A glutamate on one helix of the target, a HigA family addiction module antidote protein from Pseudomonadota, lies among positive side chains from both chains of the starting antibody Fv. Structures and outcomes here are computed rather than measured, each effect on binding being a judgment drawn from a predicted interface.

Target: MAARKIKLTHPGKILREEFIEPVGLSAYALAKALGVPLPRVNDIVREKRSISPEMAALLSAYFGTSDGYWINLQAHFDLEKAKDKVGKQAARISPHPHGADGTLQPV

Starting Fv: VH: EVQLQQSGAELVRAGSSVKMSCKASGYTFTSYSMNWVKQRPGQGLEWIGYIYPRTDKTKYNEKFKGKTTLTVDKSSSTAYMQLRSLTSEDSAVYFCARRPLPGLHLAMDYWGQGTTLTVSS VL: DISMTQGTSSLSARLGDRVTISCRASQDVFYFLNWYQQKPDGTVSLLIYYTSSLESGVPSRFSGSGSGTDYSLTISTLEQEDIATYFCQQVLYKPRTFGGGTKLEIK

Predicted structure:
Amino acid sequence: MAARKIKLTHPGKILREEFIEPVGLSAYALAKALGVPLPRVNDIVREKRSISPEMAALLSAYFGTSDGYWINLQAHFDLEKAKDKVGKQAARISPHPHGADGTLQPV
Amino acid sequence: EVQLQQSGAELVRAGSSVKMSCKASGYTFTSYSMNWVKQRPGQGLEWIGYIYPRTDKTKYNEKFKGKTTLTVDKSSSTAYMQLRSLTSEDSAVYFCARRPLPGLHLAMDYWGQGTTLTVSS
Amino acid sequence: DISMTQGTSSLSARLGDRVTISCRASQDVFYFLNWYQQKPDGTVSLLIYYTSSLESGVPSRFSGSGSGTDYSLTISTLEQEDIATYFCQQVLYKPRTFGGGTKLEIK
Repeated sequence: MAARKIKLTHPGKILREEFIEPVGLSAYALAKALGVPLPRVNDIVREKRSISPEMAALLSAYFGTSDGYWINLQAHFDLEKAKDKVGKQAARISPHPHGADGTLQPV
Repeated sequence: EVQLQQSGAELVRAGSSVKMSCKASGYTFTSYSMNWVKQRPGQGLEWIGYIYPRTDKTKYNEKFKGKTTLTVDKSSSTAYMQLRSLTSEDSAVYFCARRPLPGLHLAMDYWGQGTTLTVSS
Repeated sequence: DISMTQGTSSLSARLGDRVTISCRASQDVFYFLNWYQQKPDGTVSLLIYYTSSLESGVPSRFSGSGSGTDYSLTISTLEQEDIATYFCQQVLYKPRTFGGGTKLEIK
């Protein structure tokens, strides 16, 4: 039935391992470049803090990623965690009636 | 022109070690990670790990930890992979492949030609 | 480890056919899915990254699509040079894992 789920990838792991570590950038240097407190960057790269929308915009500007890159990674991580937490509750919900095209129908 | 020139085919005895090379040219060596991939018939492709040339930082697939050591020589733009305690399960083609840094989409955009390793018992 | 399953290990088609190769991940890989081509001489090249982005120099007859756990590579009009083995790869989780490959042959 349920296979053992691989631990979800925190966006901070991607930032740490694929963006800052490869080029030798320190969390201190990144925080200075973004104009944010060092602890905020440290906590993200240590996977202790979410990437806020404001931080996502700064990271996208600094690294040249699309506007949605970091915020969408964070949203995906948060959603998958939430699914693990509320899976039984969600499974008991009766769906609202839908038409064949997927539109919500009157009850 | 980007090139990743891998060392020649190796025939080695079980229990020994081998070190193969991947010489890069035509690009800034420290702007790409170097990845290694194993290909055996019937098992397809397996990612071994990567090394960041600027920092010497490595990441390994756990399956290959203890079996492999990845290193680089920045002065010659050459990456190395050492395999130890060889068995017949290590007989394969081994590719080096670069990946752009920073890692936007984590794709290996250029691959070497492969090095064939045959382990005899 | 995330397992990647390609629908068939081999596929026969005629020149000019539309060909679709499937790839399924054991859990959501959130568009972090690449496609590689291995020619009969063993040469490997990147075709598509991030689900649907075409690598520079790759013919427009190649396209990729999908989301979640289900992805596909399509060749709109098969040409002789497209005879190869095609591998998908997920890159959201470590270790980065490949599908078993789909060998494309001419009928």

Numbering is sequential along each chain. Binder residues are marked VH or VL, and unmarked residues are the target's. The glutamate is Glu18, which forms salt bridges with VH Arg99, VL Lys94 and VL Arg96. Each step is compared with the reference, the best design so far, and its substitutions are dropped unless carried forward.

The first step pairs VL Phe30→Tyr with VL Lys94→Tyr and is expected to reduce affinity. VL Phe30 lies against Asn72, Leu73 and His76; tyrosine keeps only His76 and adds a hydrogen bond to Glu80. VL Tyr94 trades salt bridges with Glu17 and Glu18 for a hydrogen bond to Glu18 and contact with Lys13. Either change could be responsible.

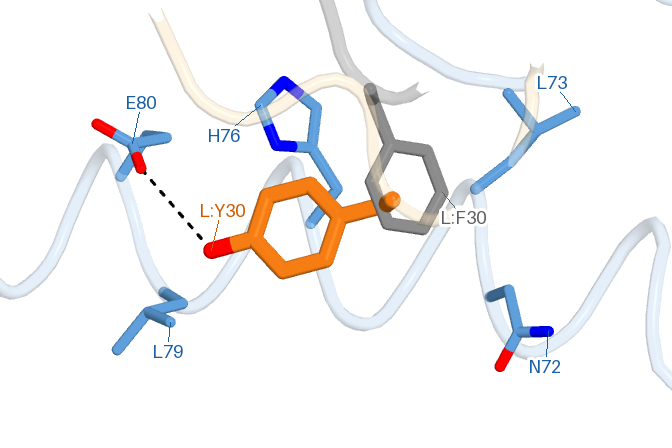
VL Phe30→Tyr beside Asn72, Leu73, His76 and Glu80, with the old side chain gray, the new one orange and target residues blue. Only one of the repeated predictions is pictured each time, with dashes for its possible hydrogen bonds; some don't hold up in repeat predictions, and the text doesn't count them.

VH Tyr52→His is predicted to impair binding. In CDR-H2, the tyrosine hydrogen-bonds to Glu18 and the Glu17 backbone while resting against Glu21 and Pro22. Histidine retains only Pro22, probably because it is too short to reach the polar partners.

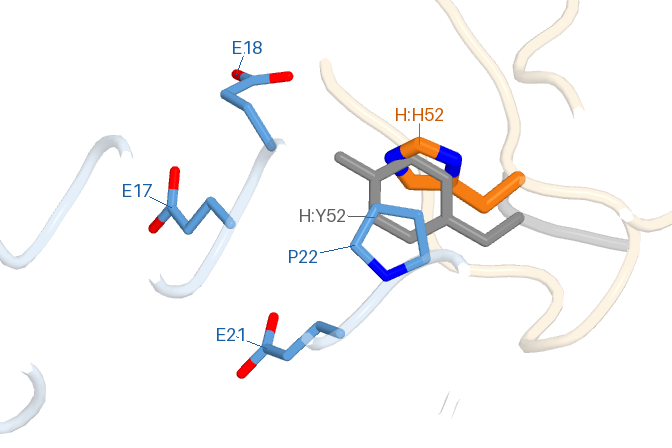
VH Tyr52→His with Glu17, Glu18, Glu21 and Pro22.

With VL Phe32→Val and VL Tyr93→Phe, the modelled interaction gets much weaker. The original rings cover Leu73 and the Ile6/Leu8 pair, respectively. The variant cannot be placed reliably on the target, so contacts offer no explanation.

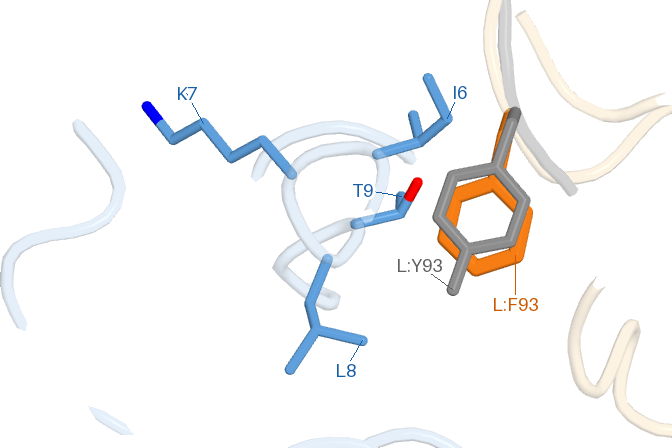
VL Tyr93→Phe near Ile6, Leu8 and Thr9, with the variant laid onto the earlier design's pose.

VH Thr55→Gly together with VH Arg99→Tyr is expected to hurt. The threonine only grazes the loop around Pro22, and glycine makes no persistent contact. The likelier cost is in CDR-H3, where a salt bridge to Glu18 gives way to a marginal tyrosine contact.

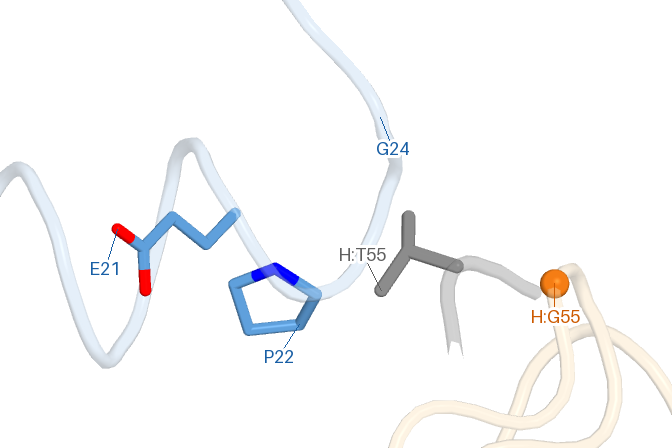
VH Thr55→Gly near Glu21, Pro22 and Gly24.

VH Leu104→Tyr leaves predicted binding about the same, and the leucine stays. Tyrosine loses Phe19 but keeps Thr65 and the hydrogen bond to Tyr69. That bond comes from the binder's backbone, which may explain the tolerance.

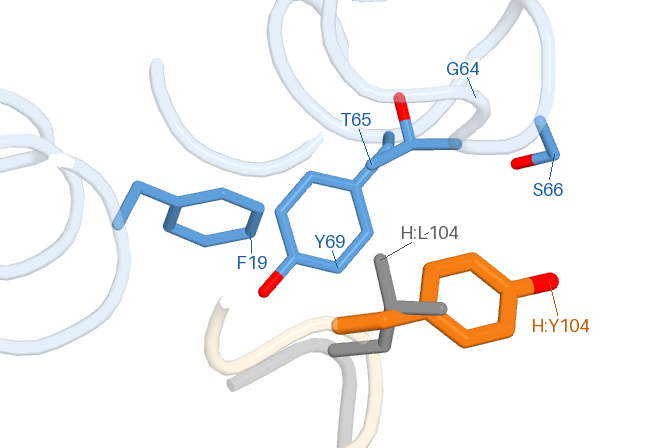
VH Leu104→Tyr among Phe19, Thr65 and Tyr69.

Combining VH Leu101→Ile with VL Arg96→Tyr is predicted to improve binding, and both are carried forward. Isoleucine meets Pro22 as leucine does, while tyrosine replaces a salt bridge to Glu18 with a hydrogen bond. Elsewhere, VH Thr55 gains a hydrogen bond to the Glu21 backbone and VH Lys59 a salt bridge with Glu21. A better-seated CDR-H2 may account for the gain, but neither substitution can be credited alone.

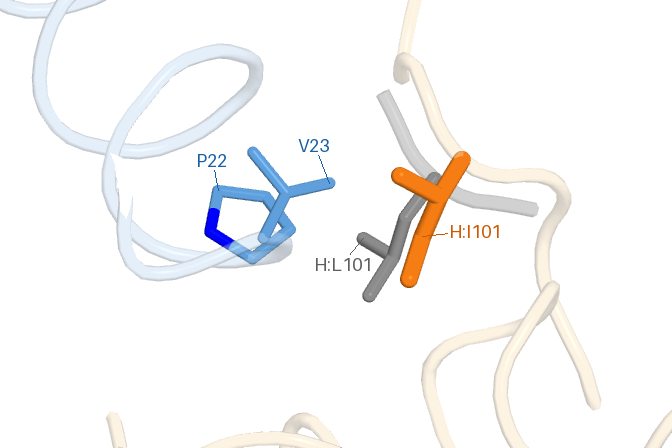
VH Leu101→Ile beside Pro22 and Val23.

VH Leu106→Ile with VL Tyr93→Ile is predicted to destabilize the complex severely. VH Ile106 loses the leucine's contact with Glu18, and VL Ile93 leaves Leu8 and Thr9, the tyrosine's partners in this reference. The backbone hydrogen bond between VH Gly103 and Glu18 also disappears. These β-branched side chains may fit their sites poorly.

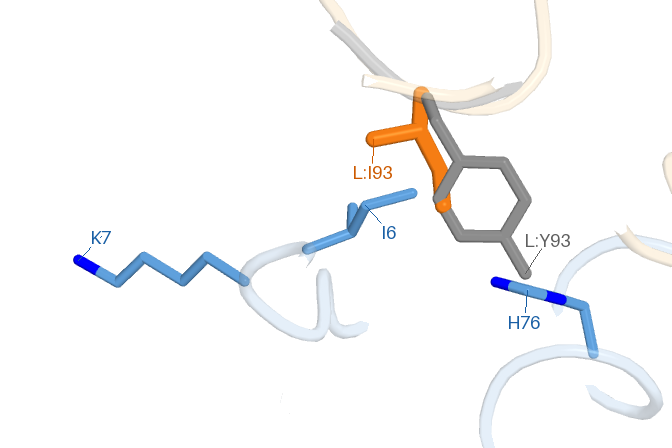
VL Tyr93→Ile near Ile6, Lys7 and His76, with the old binder laid onto the new pose.

The pair VH Tyr50→Asn and VH Leu106→His is expected to reduce affinity sharply. Histidine stays against Glu18 and adds a hydrogen bond to Tyr69. Asparagine, however, loses the hydrogen bond that VH Tyr50 makes to Glu18 in this reference, and VH Gly103 loses its own. A weaker hold on Glu18 plausibly outweighs the new bond.

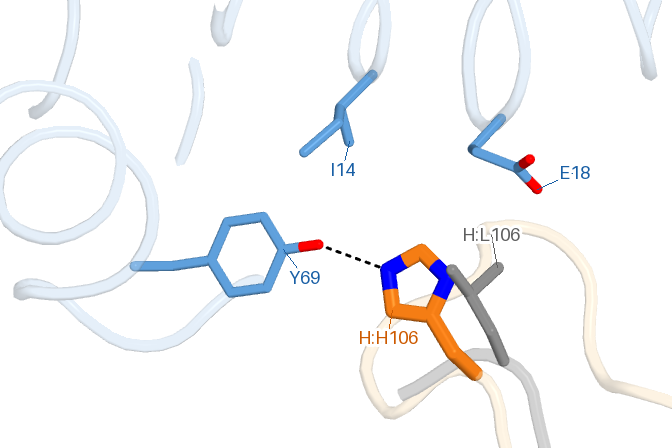
VH Leu106→His with Ile14, Glu18 and Tyr69.

On its own, VL Lys94→Tyr is predicted to impair binding greatly. The CDR-L3 lysine bridges Glu17 and Glu18, whereas tyrosine finds no lasting partner, and VH Tyr52 and VH Lys59 also lose contacts with Glu17. The adjacent carboxylates appear to need a positive charge here.

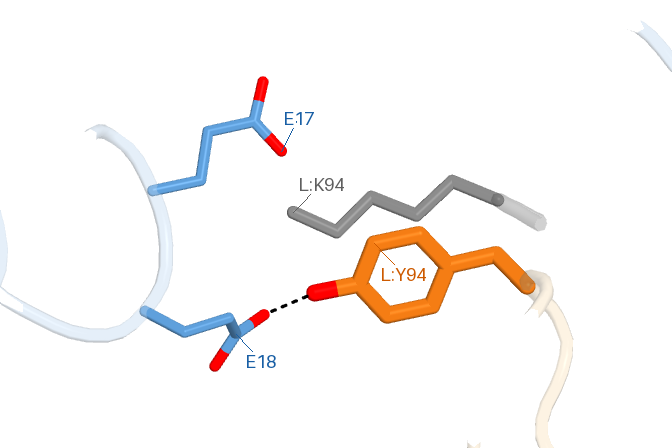
VL Lys94→Tyr beside Glu17 and Glu18.

VH Leu106→Arg with VL Tyr96→Arg is expected to enhance affinity, and this variant becomes the reference. The VL reversion restores a salt bridge to Glu18, although VH Tyr50 loses its hydrogen bond there. VH Arg106 lies along Glu18 and hydrogen-bonds to Tyr69. Added positive charge probably suits this acidic patch, since histidine makes the same Tyr69 bond in a variant that fares poorly, but the two substitutions are not separated.

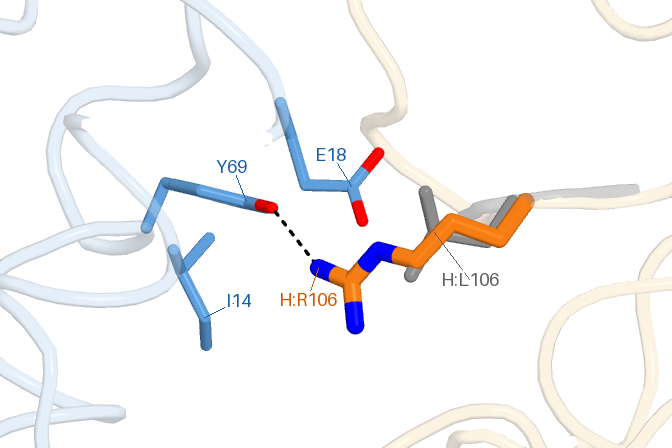
VH Leu106→Arg with Ile14, Glu18 and Tyr69.

The modelled interaction gets far weaker with VH Ile101→Met and VL Phe30→Ser. Methionine still meets Pro22. Serine keeps His76 and hydrogen-bonds to the Asn72 backbone but uncovers Leu73, while VH Tyr52 loses its bonds to Glu17 and Glu18. Removing the ring from CDR-L1 may unsettle the whole interface, though methionine could contribute.

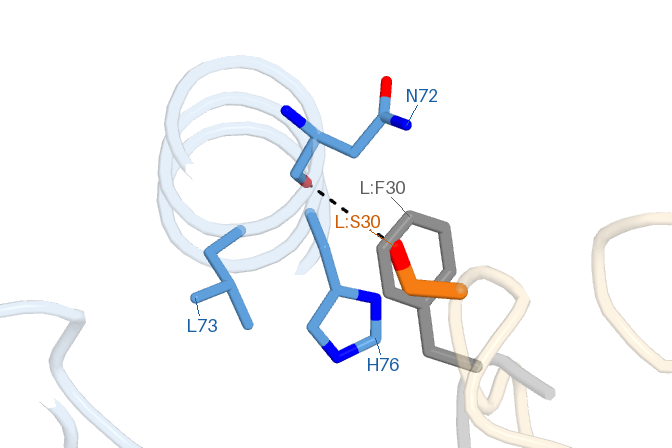
VL Phe30→Ser beside Asn72, Leu73 and His76.

VL Gln27→Tyr is expected to hurt. Glutamine lies against Lys5 and Ile6 and hydrogen-bonds to the Ile6 backbone. Tyrosine instead bonds to Arg4 and Glu80 and contacts Arg4, Ile6 and Leu8. These gains seemingly fail to offset losing the backbone bond and, farther away, the salt bridge from VL Lys94 to Glu18.

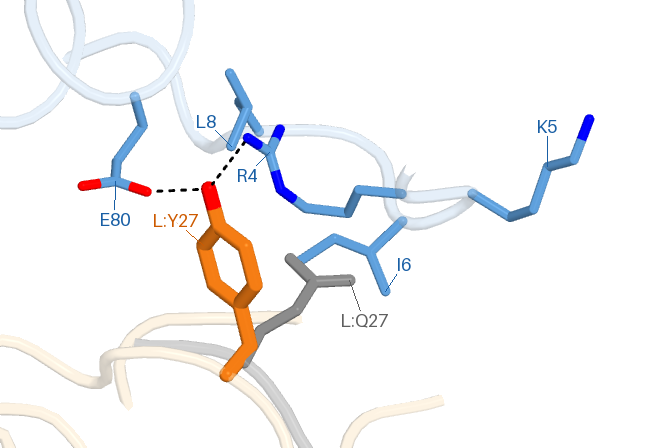
VL Gln27→Tyr with Arg4, Ile6, Leu8 and Glu80.

Repeated on the current reference, VH Tyr52→His is predicted to destabilize the complex strongly. Histidine again keeps only Pro22, giving up Glu17, Glu18 and Glu21, and VH Thr55 loses its bond to the Glu21 backbone. The tyrosine probably helps position the rest of CDR-H2.

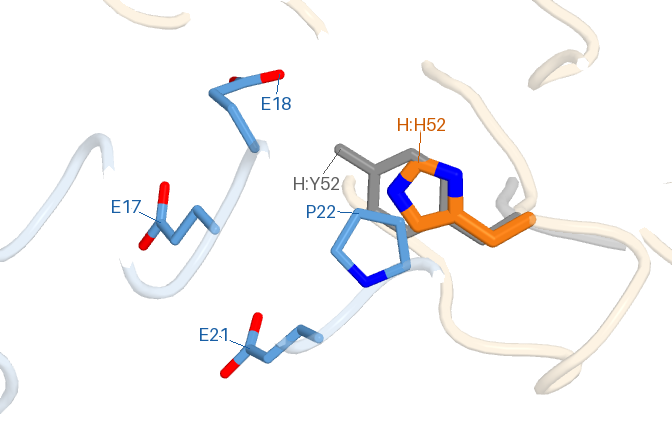
VH Tyr52→His beside Glu17, Glu18, Glu21 and Pro22.

A large loss of affinity is expected from VL Tyr93→Asn with VL Lys94→Tyr. Asparagine hydrogen-bonds to Thr9 but abandons the hydrophobic Ile6 and Leu8. VL Tyr94 touches Glu17 without replacing the salt bridges. Because the lysine substitution is costly alone, the share due to asparagine is unclear.

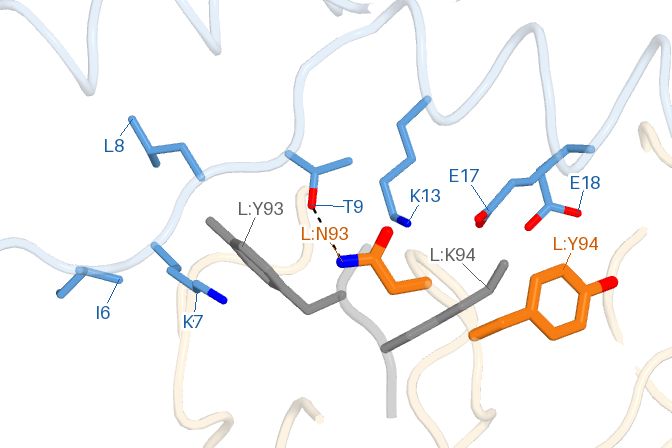
VL Tyr93→Asn and VL Lys94→Tyr with Ile6, Leu8, Thr9, Glu17 and Glu18.

VL Tyr93→Ile by itself is predicted to impair binding. Isoleucine leaves Ile6 and Leu8 and only brushes Lys7 and Thr9, while VL Gln27 loses its bond to the Ile6 backbone. Hydrophobicity alone seems insufficient without the ring's reach.

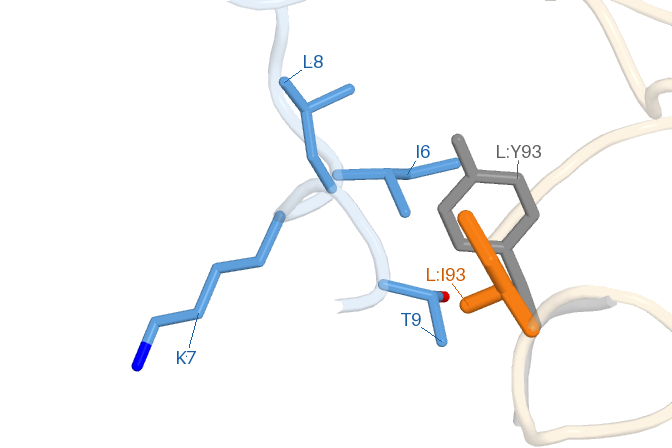
VL Tyr93→Ile near Ile6, Lys7, Leu8 and Thr9.

VH Tyr50→Ser makes the modelled interaction much weaker. The tyrosine has only marginal contact with Glu17 and Glu18 in this reference, and serine has no consistent contact, so the direct loss explains little. VH Tyr52, however, lets go of Glu17, Glu18 and Glu21, suggesting that one ring supports the other.

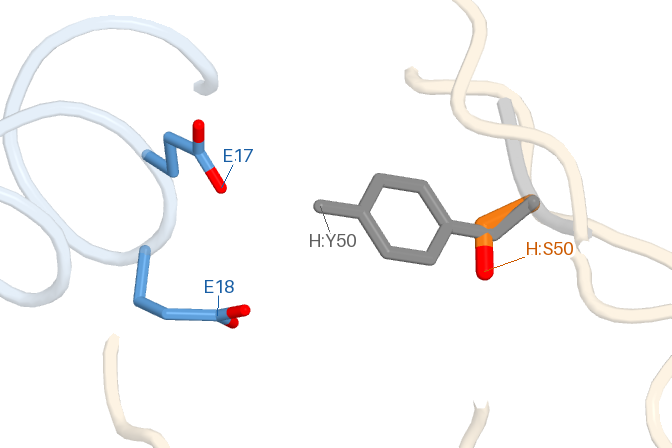
VH Tyr50→Ser near Glu17 and Glu18.

VH Lys57→Val is expected to help and is carried forward. The lysine scarcely reaches Glu21, whereas valine sits against it, perhaps because a compact side chain settles more readily than a flexible one. Across the interface, VL Asp28 gains a hydrogen bond to His76 and VL Leu92 closes against Thr9.

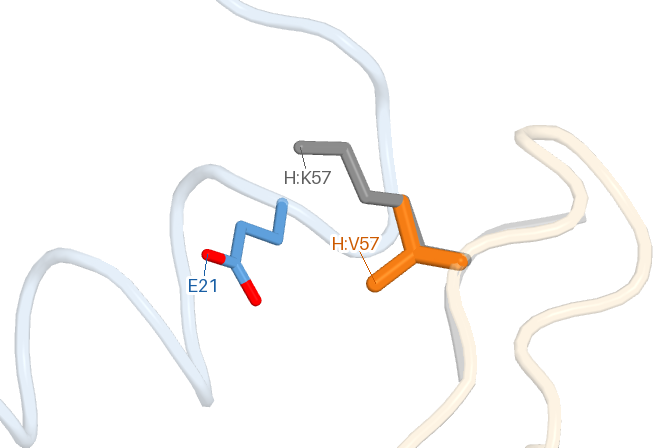
VH Lys57→Val beside Glu21.

This variant is the best overall, with a confidently modelled interface and predicted binding far better than at the start. It carries VH Lys57→Val, VH Leu101→Ile and VH Leu106→Arg, with VL back at its starting sequence.

Final Fv: VH: EVQLQQSGAELVRAGSSVKMSCKASGYTFTSYSMNWVKQRPGQGLEWIGYIYPRTDVTKYNEKFKGKTTLTVDKSSSTAYMQLRSLTSEDSAVYFCARRPIPGLHRAMDYWGQGTTLTVSS VL: DISMTQGTSSLSARLGDRVTISCRASQDVFYFLNWYQQKPDGTVSLLIYYTSSLESGVPSRFSGSGSGTDYSLTISTLEQEDIATYFCQQVLYKPRTFGGGTKLEIK

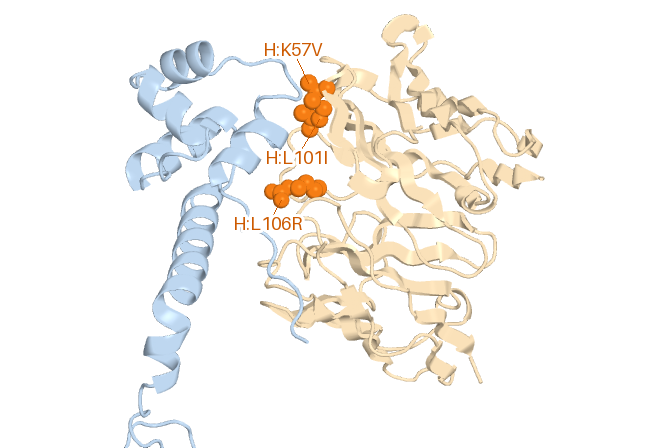
The whole final complex, with the target pale blue, the binder pale orange and side chains that differ from the start as orange spheres.

The predictions favor a binder that surrounds Glu17 and Glu18 with positive charge and hydrogen-bond donors. The clearest cases are lysine at VL 94 and tyrosine at VH 52, apparently supported by tyrosine at VH 50. Arginines at VH 99, VH 106 and VL 96 complete the cluster, although their effects are seen only in pairs of substitutions. Beside it, the best design places compact hydrophobic side chains, VH Val57 and VH Ile101, against Glu21 and Pro22, while VH 104 accepts leucine or tyrosine.

On the VL side, the predictions favor tyrosine at VL 93 over Ile6 and Leu8, glutamine at VL 27 for the Ile6 backbone and, less certainly, phenylalanines at VL 30 and VL 32 over Leu73. They argue against shrinking these aromatic residues, removing the charge at VL 94, or gaining peripheral contacts at the expense of the network around Glu18.